Side-chain swaps in a minibinder against a DUF982 protein

Target, a DUF982 domain-containing protein from Rhizobiaceae: MSARPFSPVWVTLPGRPPRRVDSAFEALECLMGGWPITTHSTYRRAVQACRDAIDGFVPATKAREAFLAAARTIGATTSTKPAKHHDIAAAARASKGAFDGIVQL

Starting design, a 94-residue helical minibinder: NKKLRRTMEKALRKARRLFDKAFAALDDAPPEERREYERELRRRKRIVERGAEDYIEKYEDDPELTDEDMQALYLRIVEFALMLLADFKQEMQQ

Modelled complex:
């Protein structure tokens, strides 16, 4: 039920390497982990849609569409084709730099 | 990959301790609101637990998964738990 998969999308946030997102869980993780601007209505709708999809209240495709709308609002690049330099550790290193002051205390 | 599973279990133990503190703090909430707050915390805890299982399912058979990758997945789970708890606190103040 939770983290329902959907057709992959590769999202590139400003100044960050591309990240593969292929479930409502990963979309929510992306929205909650260092999203640049969280005051737009598209952001709030994407968070809600992803949570609802994980709980099984809406289809995973609704979460995907809402996530893509939030990404467009902040000017992120999105693609359905794999990025050449996708790397779990590279994405984490970029996020860790922004997050280190909060988590490591 | 048994190392990945152990890494995700470690992340879940840390996340569960964070949630346990939040559940304990509900004793100070008004009784009429406490049931809703418990439900919302359980929902967020379930999301984190499901995320760790999804990473196990997704990467368990990946021969190219490195120790650095597994540490990154650990951090993603723990950071996600912290962000969901911060979000809960913000919503309950509204």
């Amino acid at each position: 039920m939770s983290a329902r998969p959907f057709s992959p999308v590769w999202v590139t946030l400003p100044g960050r390497p591309p990240r593969r997102v292929d479930s409502a869980f990963e979309a929510l993780e992306c929205l909650m982990g260092g999203w640049p601007i969280t005051t737009h209505s598209t952001y709030r709708r994407a968070v809600q849609a992803c949570r609802d999809a994980i709980d099984g209240f809406v289809p995973a495709t609704k979460a995907r569409e809402a996530f893509l709308a939030a990404a467009r609002t902040i000017g992120a690049t999105t693609s359905t084709k794999p990025a050449k330099h996708h790397d779990i550790a590279a994405a984490a290193r970029a996020s860790k730099g922004a997050f280190d002051g909060i988590v490591q205390l | 990959n048994k190392k990945l599973r152990r890494t995700m279990e470690k992340a879940l133990r840390k996340a569960r301790r964070l949630f346990d503190k939040a559940f304990a703090a509900l004793d100070d909430a008004p009784p009429e609101e406490r049931r809703e707050y418990e439900r919302e915390l359980r929902r967020r805890k379930r999301i984190v637990e499901r995320g760790a299982e999804d990473y196990i399912e997704k990467y368990e058979d990946d021969p190219e998964l490195t120790d650095e990758d597994m540490q990154a997945l650990y951090l993603r789970i723990v950071e996600f738990a912290l962000m969901l708890l911060a979000d809960f606190k913000q919503e309950m103040q509204q």

The target site was mostly helical. It included nonpolar F25, L28, M32 and I54, charged E26, E29, R51, D52 and D55, and a stretch running from I88 to V103. The binder faced it with its second and third helices. All structures and changes in binding came from calculation, not experiment. The starting design served as the first lead.

1. The swap I77V left predicted affinity about the same. On the binder's third helix, I77 had only grazed target F25 and E29, and the shorter valine made no lasting contact. The starting design remained the current lead.

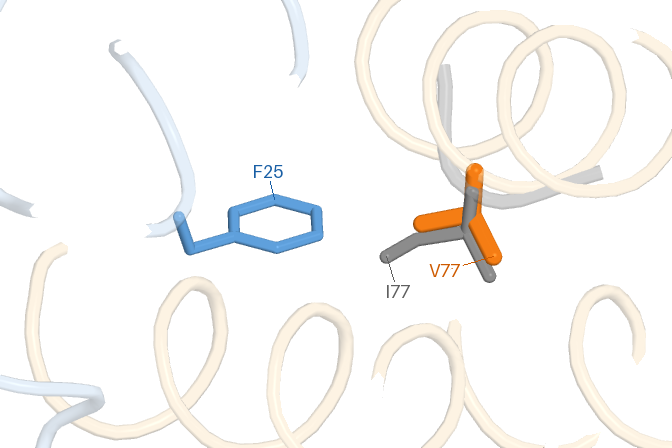
I77V near target F25, with the old side chain gray, the new one orange and target residues blue. Dashes in these pictures mark polar contacts in a single prediction; the text goes by what most predictions agree on, which may be fewer bonds.

2. G51I was expected to reduce affinity and was set aside. Binder G51, in the second helix, had lain just within reach of target F25. With isoleucine, the complex could not be modelled reliably, perhaps because a branched side chain had no room there.

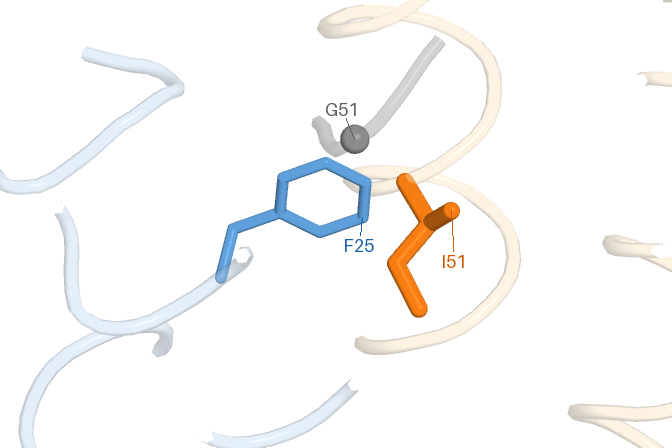
G51I beside target F25.

3. Together, G51S, D69N and F80Q were far inferior by the score and were discarded. Binder F80 had rested against target F25, L28, E29 and M32, while D69 had touched I88 and hydrogen-bonded to the A89 backbone. No trustworthy pose emerged. Polar glutamine on a largely nonpolar patch was a plausible cause, as was crowding at binder position 51, but neither was isolated.

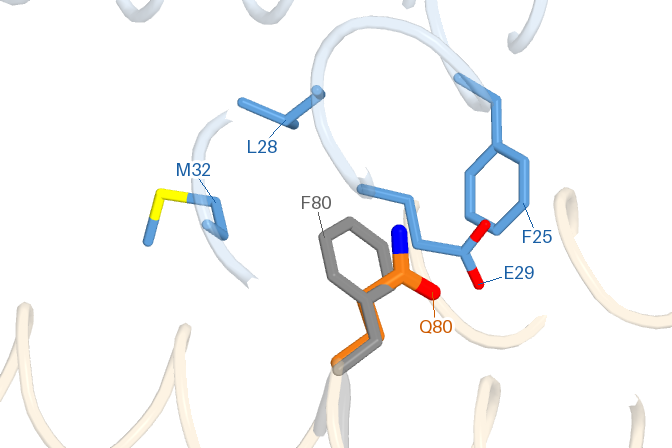
F80Q, overlaid on the earlier design's pose, with target F25, L28, E29 and M32.

4. E79N was expected to enhance affinity and became the current lead. Both side chains lay against target F99, so a neutral amide may have suited that nonpolar ring better than a charge. Binder R76 also gained packing with target A91 and A92, and M83 with G33. Binder D69 no longer sat near the like-charged target D87, although E68 lost its contacts with A89 and R93.

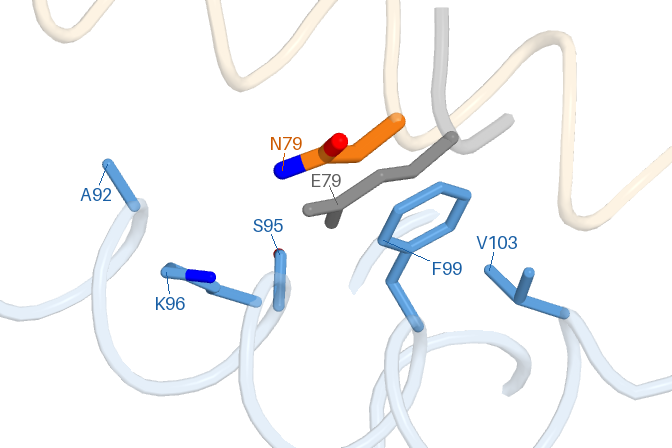
E79N with target A92, S95, K96, F99 and V103.

5. With E68D, the score hardly moved, and the lead was retained. Binder E68 was by now disengaged from the target, as was the shorter aspartate. A new contact between binder K89 and target L105 brought no evident benefit.

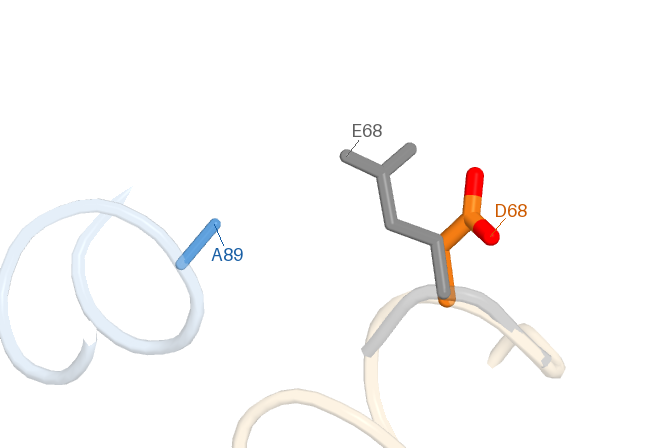
E68D near target A89.

6. The combination R43W, E53Y and R76K lowered predicted affinity and was dropped. Binder R43 had formed salt bridges with target D52 and D55; tryptophan gave these up for packing on R51 and D55 and a hydrogen bond to D55. Binder K76 preserved the bridge to target E29 but lost A91, and position 53 stayed out of contact. The missing salt bridges may have mattered, though the swaps were not separated.

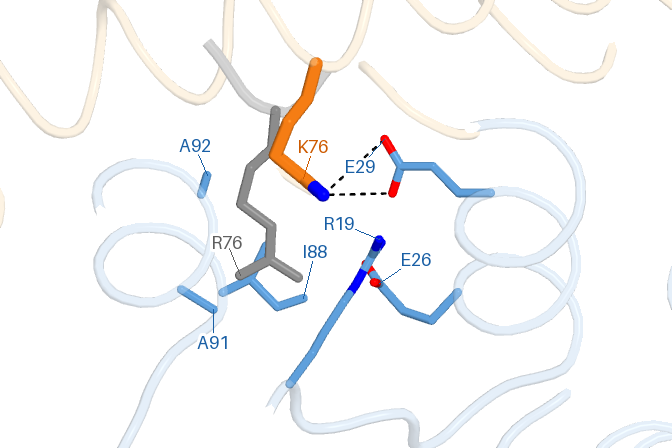
R76K with target R19, E26, E29, I88, A91 and A92.

7. A86F made no appreciable difference to the score and was not kept. Alanine and phenylalanine both touched target I102, and binder M83 picked up a contact with F99. The extra bulk seemed tolerated but unrewarded.

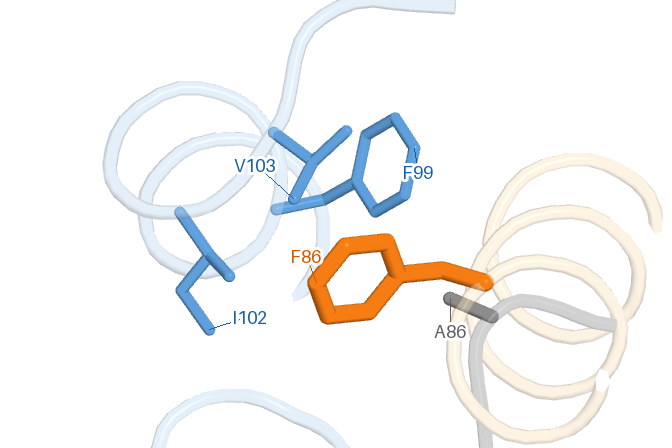
A86F with target F99, I102 and V103.

8. The design carrying Y55F was superior by the score and took over as the current lead. This second-helix ring still leaned on target F25, but removing its hydroxyl ended a hydrogen bond to E29. Since the other changes were also losses of packing, the contacts did not explain the gain. Possibly the bond had not repaid the cost of taking the hydroxyl out of water.

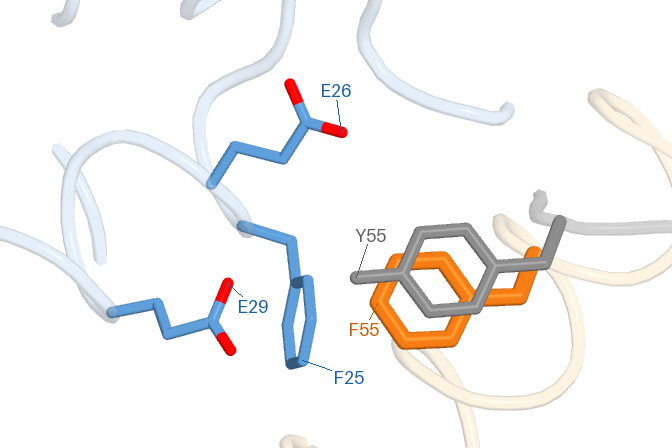
Y55F with target F25, E26 and E29.

9. Predicted affinity was essentially unchanged by K10E, which was left behind. Neither side chain at this first-helix position engaged the target, so the reversed charge apparently had little to act on.

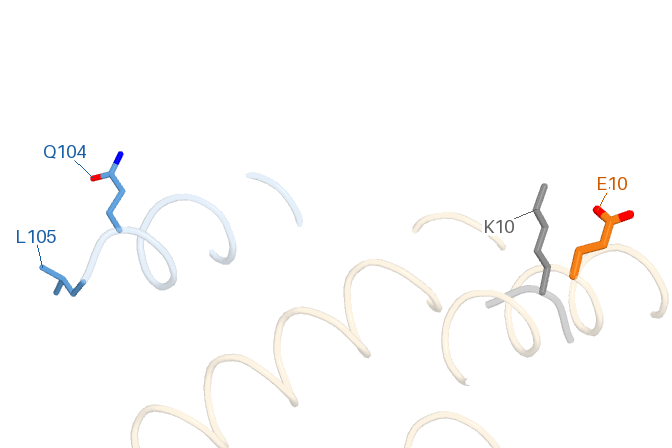
K10E with target Q104 and L105.

10. K14E also scored level with the current lead, which stood. This charge reversal lay one turn along the same helix, again without steady target contact. Elsewhere, binder N79 added a contact with target S95.

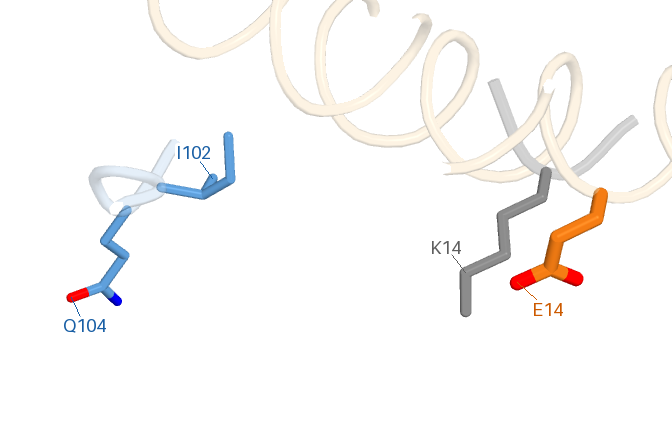
K14E with target I102 and Q104.

11. Made together, F80M, M83L and E91L were expected to enhance affinity greatly, and all three entered the current lead. On the third helix, M80 retained target F25, L28 and E29 but released M32. Binder L83 held M32 and exchanged G33 for I102. Binder E91 had only brushed target R51, and leucine there made no steady contact. Meanwhile, binder I47 and I77 settled against target F25, and R76 against E29. Flexible methionine may have let the helices seat more closely, but no single swap could be credited.

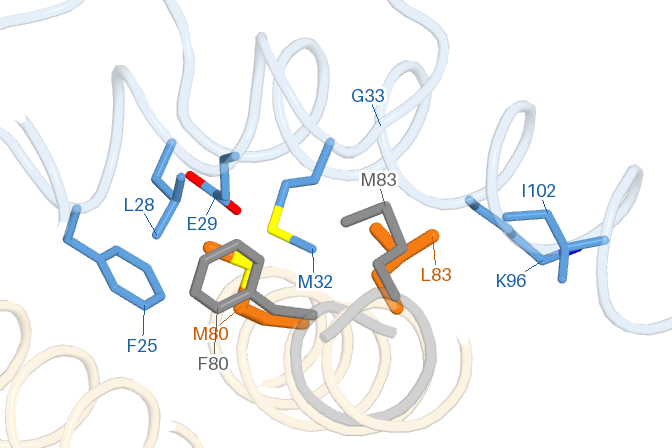
F80M and M83L with target F25, L28, E29, M32, G33, K96 and I102.

12. E53D neither raised nor lowered predicted affinity noticeably, and it was not adopted. It shortened a second-helix side chain while preserving its charge, and neither version engaged the target.

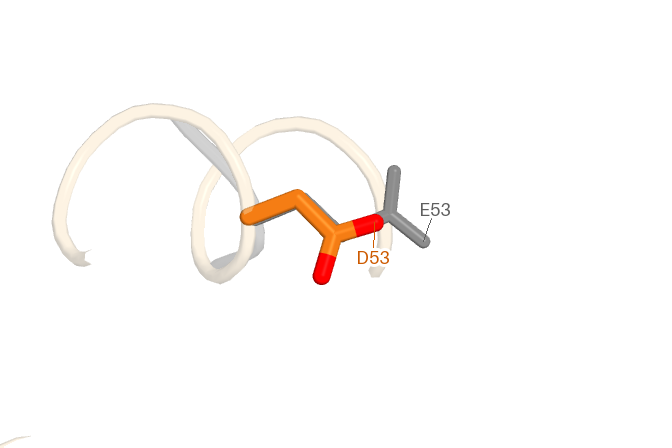
E53D, with no target residue near enough to draw.

13. A design combining R43H, Y59R and A72L was inferior by the score and was rejected. Binder H43 packed against target R51 and D55 and hydrogen-bonded to D55, but the salt bridges to D52 and D55 were gone. Target I88 lost its contacts with binder positions 59, 69, 72 and 73. Either the broken charge pairs or the loss of this packing could have been responsible.

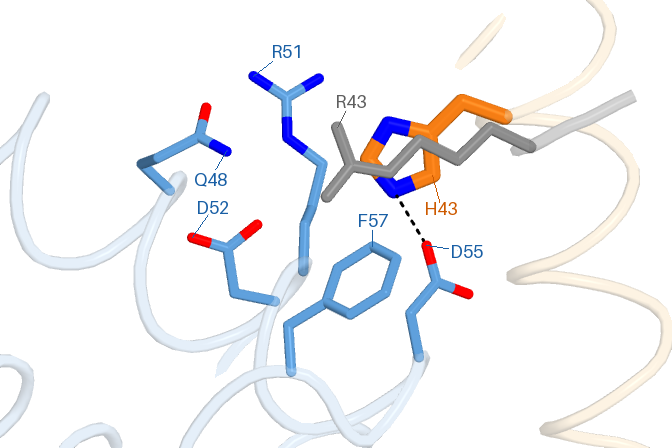
R43H with target Q48, R51, D52, D55 and F57.

14. On its own, A72L left the score about even, so the lead did not change. Leucine extended alanine's contact with target I88 to A89 and A92, while binder R76 lost packing on E29 and L83 on I102. The preceding decline therefore probably involved R43H or Y59R, alone or in combination with the other swaps.

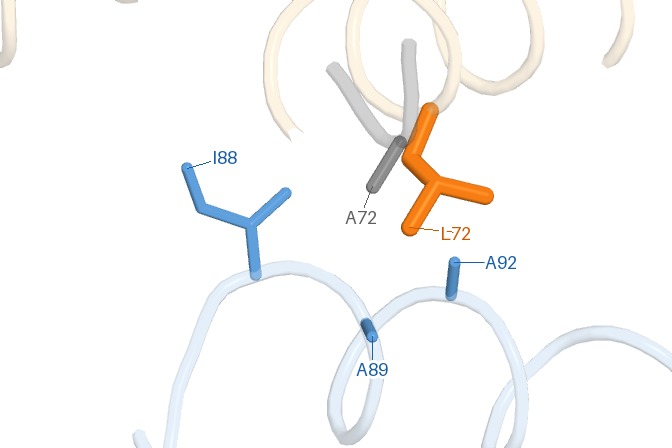
A72L with target I88, A89 and A92.

15. No real change in affinity was predicted for E36A, and it was not carried forward. This second-helix position lay away from the target, where removing a charge seemed to matter little.

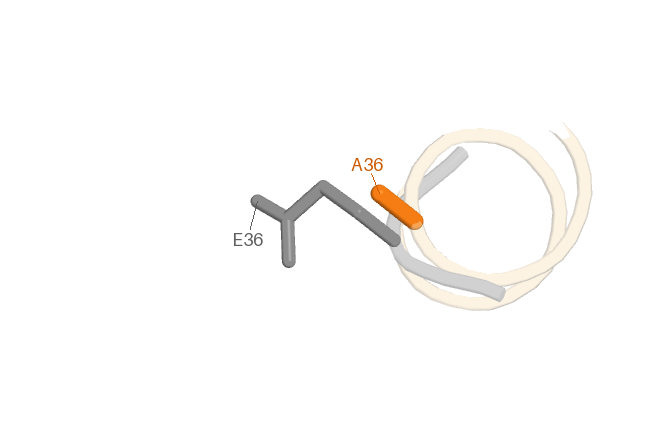
E36A, with no target residue within drawing range.

16. L83I roughly tied with the current lead and did not replace it. Isoleucine maintained contact with target M32 but lost I102, and binder R50 gained a hydrogen bond to the backbone of target M1. Either branched shape appeared acceptable against M32.

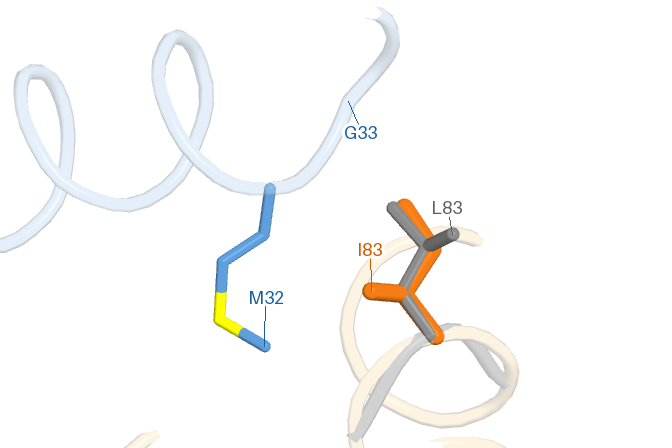
L83I with target M32 and G33, the old binder overlaid on the new pose.

17. A72E had little effect on predicted affinity and was passed over. Glutamate only skimmed target I88 and A92, and binder R76 lost packing with E29 and A92. With alanine, leucine and glutamate scoring alike, position 72 appeared permissive.

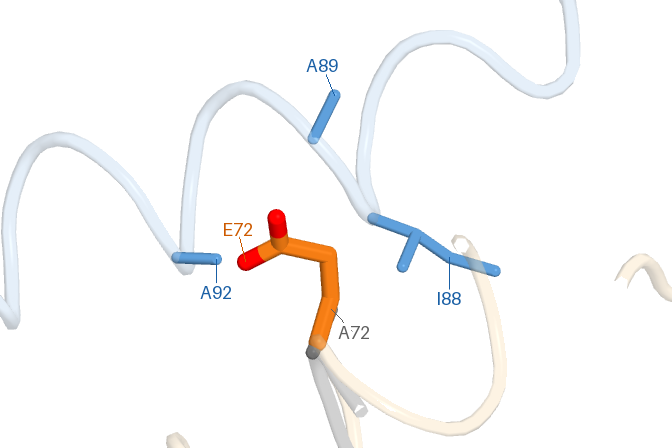
A72E with target I88, A89 and A92.

The best design overall was number 11, carrying Y55F, E79N, F80M, M83L and E91L. It was far superior to the start by the score, and its interface was modelled with confidence.

Final sequence: NKKLRRTMEKALRKARRLFDKAFAALDDAPPEERREYERELRRRKRIVERGAEDFIEKYEDDPELTDEDMQALYLRIVNMALLLLADFKQLMQQ

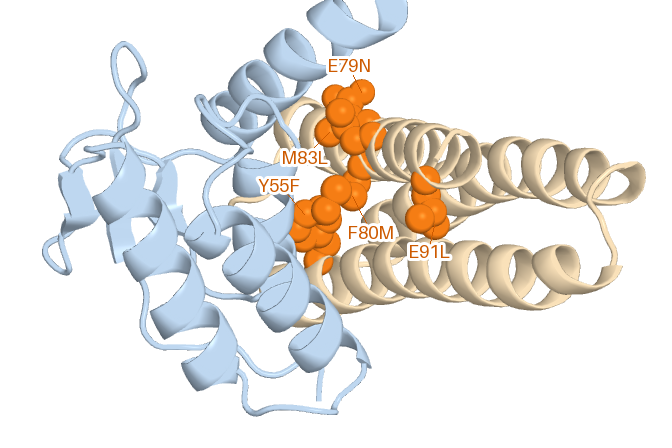
The final complex, with the target pale blue, the binder pale orange and side chains differing from the start as orange spheres.

The predictions favored a nonpolar core against target F25, L28, M32 and I54, supplied by binder I47, F55, I77, M80, L83 and L84. Phenylalanine outperformed tyrosine at binder position 55, and neutral asparagine outperformed glutamate at 79, facing target F99. Methionine at 80 and leucine at 83 were favored as part of a set with E91L. Binder Y59, D69, A72 and L73 covered target I88, with latitude at position 72.

Around that core, the favored design paired opposite charges: binder R43 with target D52 and D55, R46 with D55, K58 with D22 and E26, R76 with E26 and E29, and E40 with R51. The predictions argued against enlarging binder G51 beside target F25. Less certainly, because these swaps came only in groups, they argued against a polar residue at binder position 80 and against replacing R43 or Y59. Single swaps away from the interface offered no predicted gain.